The binder covers a surface of the bacterial addiction module toxin RelE made up of one side of a helix, the loop that follows it, and neighbouring strands and loops. The binder itself is a helical miniprotein of 92 residues.

Target sequence: MKKTKFVGIAQEEFLAEVTHYNKIKKGLGANLIVAVEKTAALALDLTQEFPHAGFPFAAGTRRIVVKGFPIFLVYKASSNDIIIFAVINQSRRSGSWSARSEANL

Starting binder: DKKRLKLLKTLYKMVKDYAESVEKDPNMSKVIKELFLFLNESIKDIVKNADKYTKKEIAKKVDKVFKEFFKKIEKNGLDADEVFDLLMKVLN

A model of the two together, with the target as the first chain:
Amino acid sequence: MKKTKFVGIAQEEFLAEVTHYNKIKKGLGANLIVAVEKTAALALDLTQEFPHAGFPFAAGTRRIVVKGFPIFLVYKASSNDIIIFAVINQSRRSGSWSARSEANL
Amino acid sequence: DKKRLKLLKTLYKMVKDYAESVEKDPNMSKVIKELFLFLNESIKDIVKNADKYTKKEIAKKVDKVFKEFFKKIEKNGLDADEVFDLLMKVLN
């Protein structure tokens, strides 16, 4: 089975977004968790089957939109594993991720 | 092969959603609309003819479309970050 790993800071970002959406409306954080899981699985499959399908980013990472949320994942995929380097909310923190994403690769 | 075809159809739905979201935004430039139309129509064509291609041919064709999509971005004086940011603004 495919394995999804979040680097430490991406795990913190993910939990913060889950907390944020639960404050907006009960159950939205759970919806985000499901959407992120589905998005990560899709990203791994796309990298395996269509290696150039996706928006490139620095150092061989890629970006993929989490459907239903203004959130994207920064990831790198191998044959069985996907590593999430960042979970970015474009509408909340529109400048800060670009500087950190470059530094954290 | 059945998994790859399902993934191709999922990719098509994804790029179709992108193109439709971009198209319906009256403030989106003609260049951006044409870029996503190219992407959507090119992937659609691969889906329509998928039964005629091997798995390897489908993968090669999809990769070529995305390489050309990003090449067109650069030819228009844009970069992938700018295009991605514009897409994010119209999704959701």

All structures and binding effects here come from computation, and none from measurement. Each step mutates the running best, initially the starting binder, and is compared with it.

What do L8M, D63W and F66V do together? Binder L8 rests on target F50, D63 touches target P51 and hydrogen-bonds to H52, and F66 lies against target H52 and A53.

Prediction: The combination is expected to hurt badly, and the starting binder stays. No reliable bound arrangement emerges. Crowding at 63 or a cavity at 66 could be responsible, but the mutations cannot be separated.

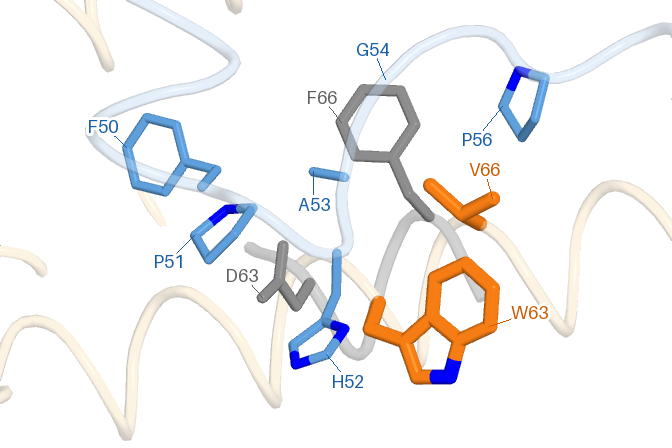
D63W and F66V near target F50 to G54 and P56, with old side chains gray, new ones orange and target residues blue. These views use one predicted model apiece and draw its polar contacts as dashes; the text follows the consensus of the predictions, so the two can differ.

What happens with K67I, where the binder's lysine leans on target H52?

Prediction: Binding is expected to stay about the same, and the mutation is not kept. Isoleucine also touches H52, suggesting that this contact needs a hydrocarbon surface more than a charge.

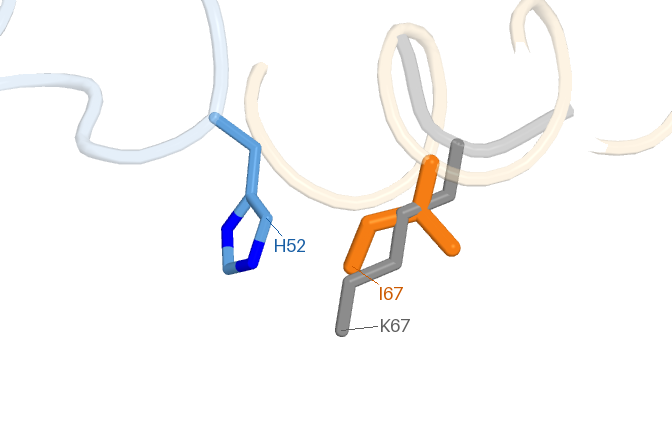
K67I beside target H52.

Binder D17 forms a salt bridge with target K67. How does the longer acid of D17E fare?

Prediction: No real change is expected, so D17 stays. Glutamate only grazes the target lysine, which suggests that the bridge contributes little.

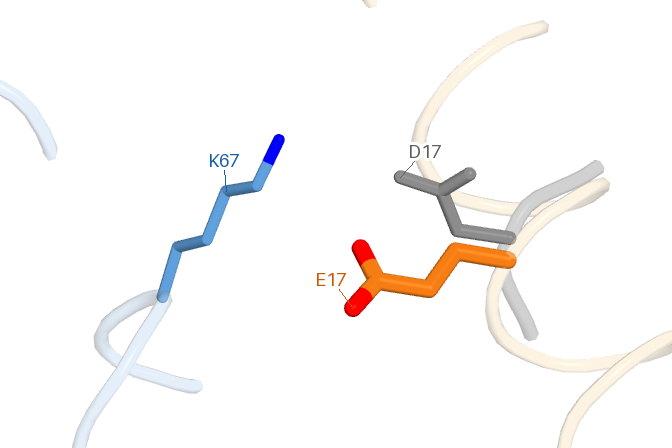
D17E with target K67.

What about F66W, which enlarges the binder ring lying against target H52 and A53?

Prediction: This is expected to help, and it becomes the running best. Tryptophan keeps those contacts and reaches target G54, while binder D85 gains a salt bridge with target R93. Glycine leaves its backbone exposed, and the broader ring probably covers that stretch of loop more fully.

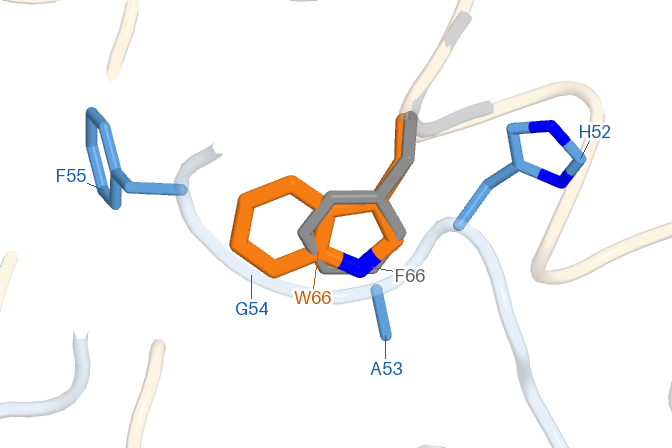
F66W alongside target H52, A53, G54 and F55.

How do L87M, M88Q and N92L affect the binder's fourth helix and tip? L87 touches target F55, M88 meets target V65, P70, I71 and Q90, and N92 rests on target F69 and P70.

Prediction: The expected effect is roughly neutral, and the set is left behind. M87 merely brushes target V65, and L92 finds no lasting partner. Q88 stays against target V65 and Q90 and hydrogen-bonds to the I71 backbone, while binder D81 gains a backbone hydrogen bond to target R63. Polar gains may offset the lost packing.

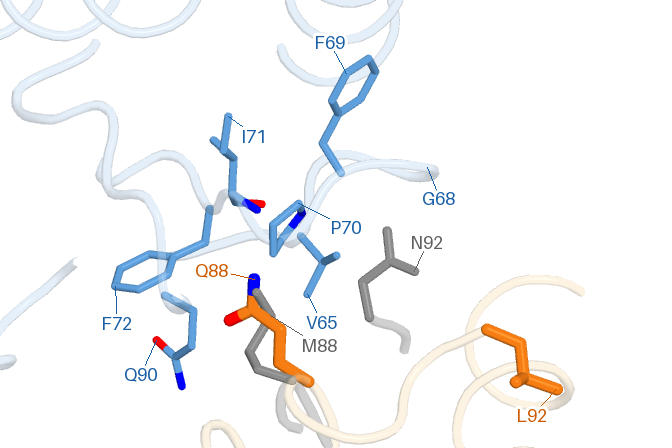
M88Q and N92L near target V65, F69, P70, I71 and Q90.

Binder D63 touches and hydrogen-bonds to target H52. What if D63N removes its charge?

Prediction: Expected binding hardly moves, and D63 remains. Asparagine lies against target P51 and H52 and hydrogen-bonds to the H52 backbone, so a neutral amide seems to serve as well as the acid.

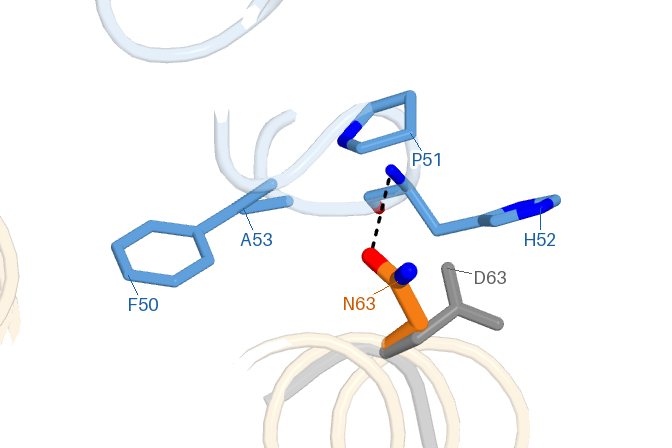
D63N beside target F50, P51, H52 and A53.

What does D17E do in the design carrying W66, where binder D17 only skims target K67?

Prediction: Again it is expected to make little difference and is not adopted. This time glutamate forms the salt bridge. Making or losing this pair seems to matter little, perhaps because water competes for both charges.

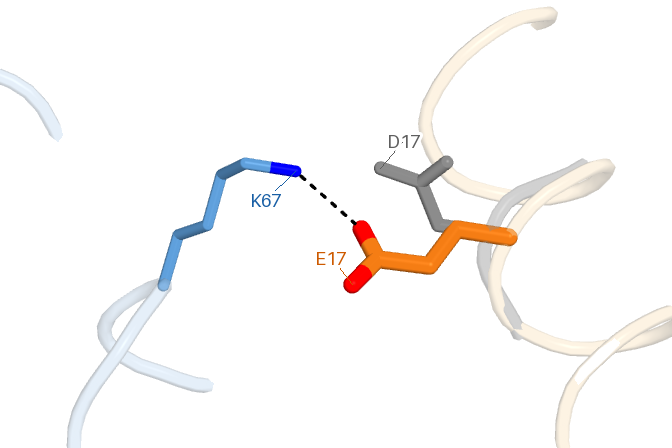
D17E and target K67.

What follows from R4E, V62R and N92S? Binder R4 pairs with target E49, V62 sits against target F50, and N92 touches target F69 and P70.

Prediction: Together they are expected to hurt severely and are dropped. The binder has no dependable placement on the target. An acid facing E49 could be repelled, and arginine may suit the greasy F50 site poorly, though neither is tested alone.

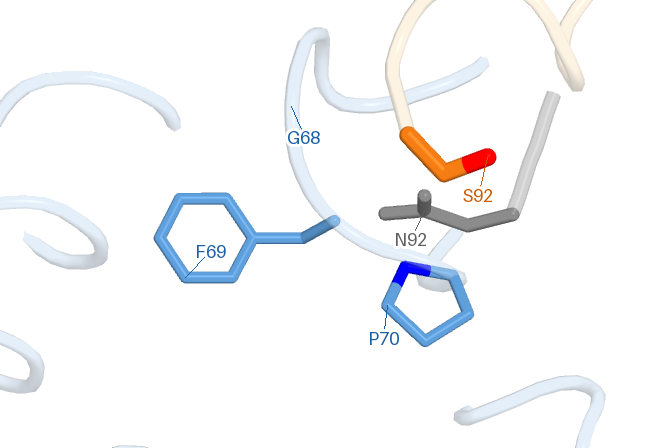
N92S near target G68, F69 and P70, with the variant laid onto the earlier design's pose.

How does K67I behave next to W66, with the binder's lysine still resting on target H52?

Prediction: It is expected neither to help nor to hurt, and the running best stands. Isoleucine again preserves the H52 contact, so the charge still looks dispensable.

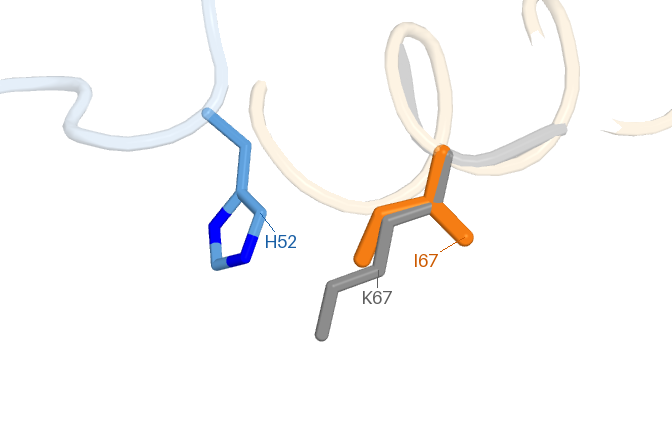
K67I against target H52.

Binder L7 nestles among target D45, L46, E49 and F50. What comes of L7W?

Prediction: The swap is expected to hurt, so leucine stays. Tryptophan touches D45 and E49 but loses the hydrophobic L46 and F50, and binder T10 leaves target L42. The ring is probably too bulky for leucine's place against the target helix.

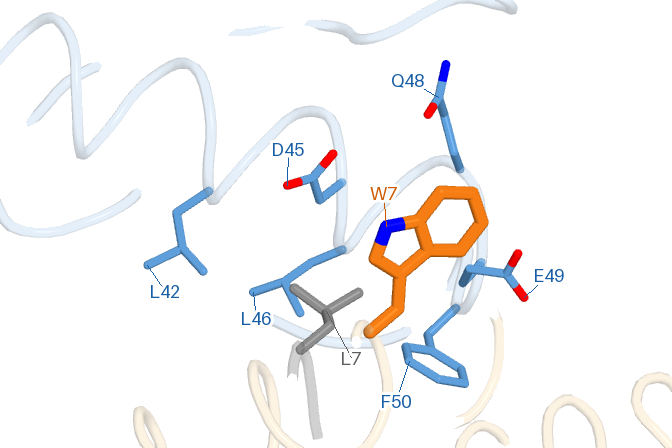
L7W with target L42, D45, L46, E49 and F50.

What is the effect of D17Q, F70T and M88W? Binder D17 grazes target K67, F70 covers target G54, F55 and P56, and M88 meets target V65, P70, I71 and Q90.

Prediction: These are expected to hurt and are discarded. Neither Q17 nor T70 holds a contact, and W88 lies instead against target F72, I88 and Q90. Binder L11 and M14 now reach target F55, suggesting a shifted binder. Lost cover on the loop and added bulk at 88 are both plausible causes.

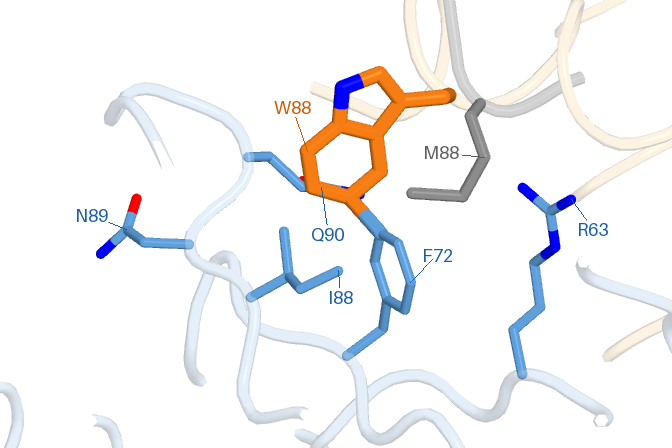
M88W near target R63, F72, I88 and Q90, with the old binder laid onto the new pose.

How do L8F, Y18F and L91Q fare? Binder L8 touches target F50, while Y18 brushes target V65 and L91 sits against it.

Prediction: A large loss in binding is expected, and none is kept. F8 still meets target F50, F18 has no stable partner, and Q91 touches target V65 and K67. Binder F36 loses target F55. A polar group beside the valine may be costly, but these modest contact changes do not explain so large a drop.

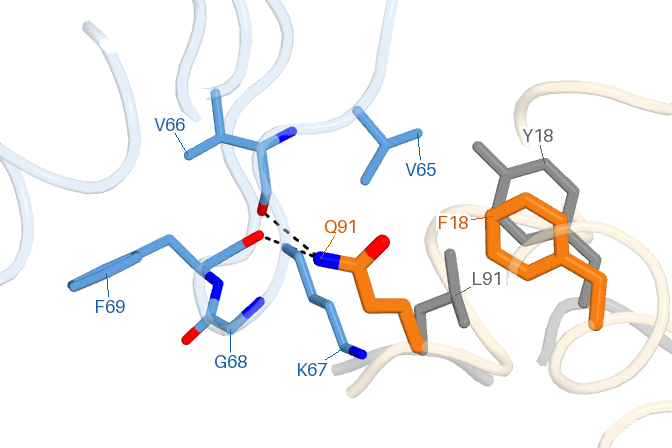
L91Q and Y18F near target V65 to F69.

What about I58Y, F69W and N92V? Binder I58 touches target F50, binder F69 touches target F55, and N92 meets the target's F69 and P70.

Prediction: The trio is expected to hurt, leaving the running best unchanged. Y58 and W69 keep their partners, while V92 retains only target P70. Binder F70 and V83 both lose target F55, so the added bulk may disturb the cluster around that ring.

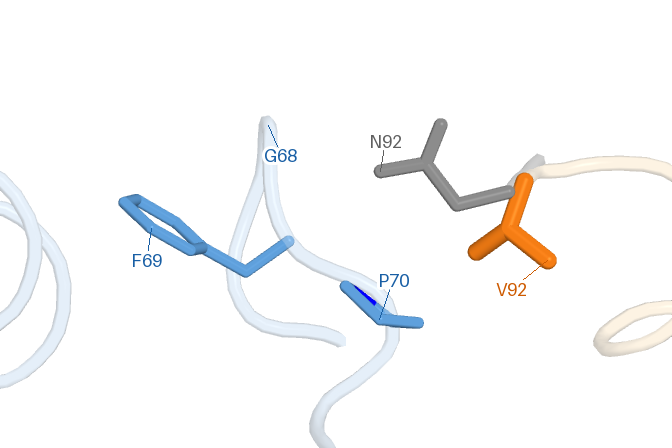
N92V beside target G68, F69 and P70.

What do K13Q, W66T and F84M bring? Binder K13 lies near the like charge of target K67, W66 spans target H52 to G54, and F84 contacts target F55, R63, V65 and F72.

Prediction: They are expected to hurt a great deal and go no further. Q13 makes no steady contact, T66 scarcely reaches target A53 and G54, and M84 keeps only target R63. Removing both aromatic rings probably costs far more than relieving the repulsion returns.

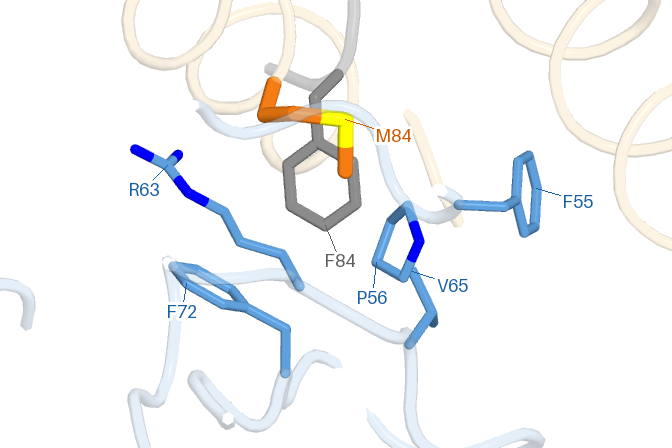
F84M among target F55, P56, R63, V65 and F72.

What happens when R4F, D63N and K67I come together? Binder R4 forms a salt bridge with target E49, and binder D63 and K67 both contact target H52.

Prediction: The set is expected to help, and all of it enters the running best. F4 lies against target E49 and F50, N63 touches target P51 and hydrogen-bonds to the H52 backbone, and I67 stays on H52. Binder K55 now pairs with E49, and binder A59 takes over from I58 against F50. Since D63N and K67I were each neutral, extra hydrophobic cover from F4 is a tempting explanation, but R4F is never tested alone and the gain may need the combination.

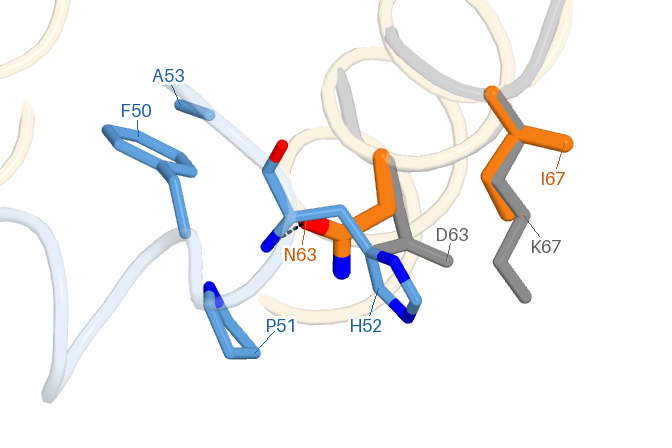
D63N and K67I beside target F50, P51, H52 and A53.

Binder A80 lightly brushes target F55, P56 and R63. What does A80P do?

Prediction: Much the same binding is expected, and alanine stays. Proline only skims F55 and R63. The position is peripheral and near the start of its helix, where proline is often tolerated.

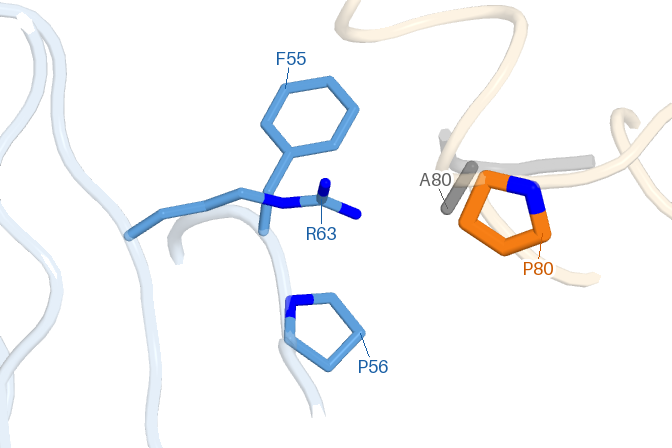
A80P near target F55, P56 and R63.

How does F84M fare by itself, replacing the binder ring set among target F55, R63, V65 and F72?

Prediction: It is expected to hurt, so phenylalanine is retained. Methionine keeps the other partners but misses target F72, and binder F70 and V83 lose target F55. New hydrogen bonds from binder W66 and D81 do not make up for this. A flat, rigid ring probably fills the site and supports its neighbours better than a flexible chain.

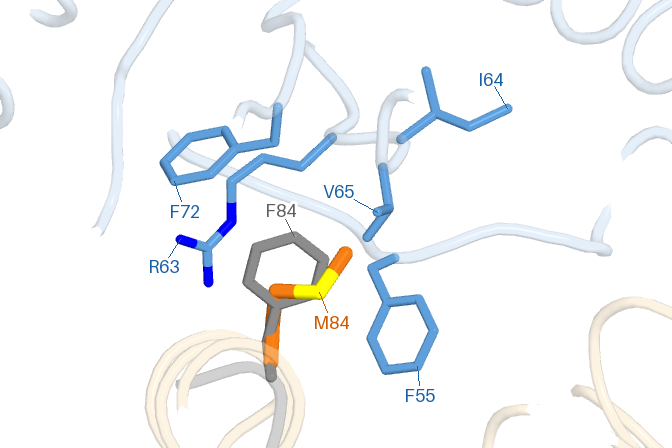
F84M with target F55, R63, I64, V65 and F72.

What results from L7Y, A80R and D81L? Binder L7 sits among target D45, L46, E49 and F50, A80 grazes target F55, P56 and R63, and D81 forms a salt bridge with R63.

Prediction: This is expected to hurt heavily and is set aside, with no trustworthy complex obtained. Tyrosine may fit poorly at 7, as tryptophan did, and the other mutations remove an acid and add a positive charge near target R63. Their separate shares are unknown.

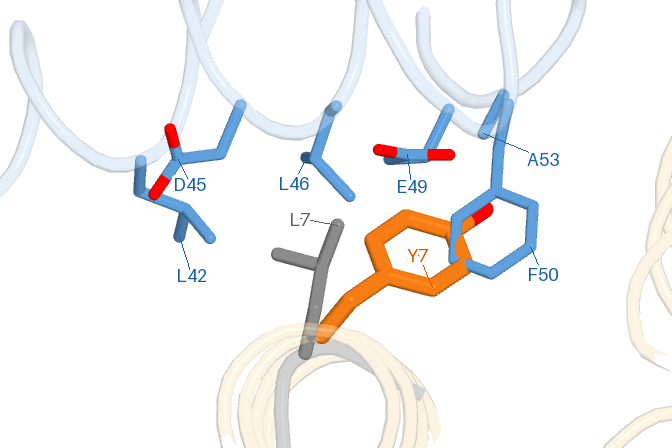
L7Y near target L42, D45, L46, E49 and F50, with the variant laid onto the earlier design's pose.

The best design overall carries R4F, D63N, F66W and K67I. It is predicted to bind better than the starting binder, through a confidently modelled interface.

Final binder: DKKFLKLLKTLYKMVKDYAESVEKDPNMSKVIKELFLFLNESIKDIVKNADKYTKKEIAKKVNKVWIEFFKKIEKNGLDADEVFDLLMKVLN

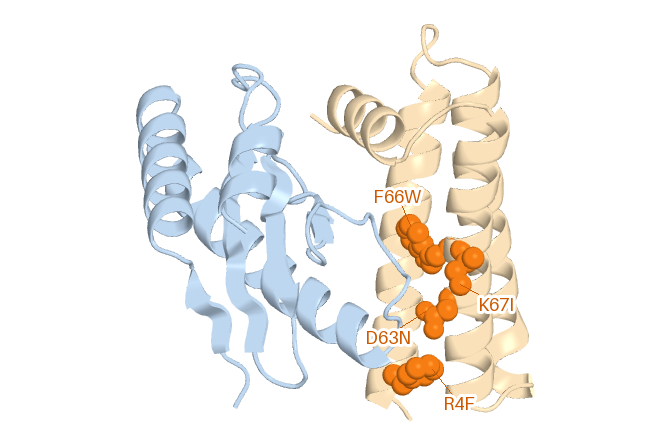
The whole final complex, with the target pale blue, the binder pale orange and side chains that differ from the start as orange spheres.

The predictions favor closely fitted hydrophobic cover over the target's F50 to P56 loop and the helix and strands beside it. Around target L46 and F50, they favor leucine at binder position 7, with nonpolar neighbours at 4, 8, 11 and 62. Along target H52 to G54 they prefer tryptophan at binder 66, with a small hydrogen-bonding residue at 63 and either lysine or isoleucine at 67. Target F55 is enclosed by binder F36, F69, F70, V83, F84 and L87, and the ring at 84 extends this cluster to target V65 and F72, beside binder M88 and L91.

The favored design also pairs binder K55, D81 and D85 with target E49, R63 and R93, whereas the salt bridge from binder 17 appears optional. The predictions argue against tryptophan at binder 7 and methionine at 84. Less certainly, because the evidence comes from combined mutations, they discourage small residues at binder 66 or 70, extra bulk at 69 or 88, polar residues at 62 or 91, and like charges facing target E49 or R63.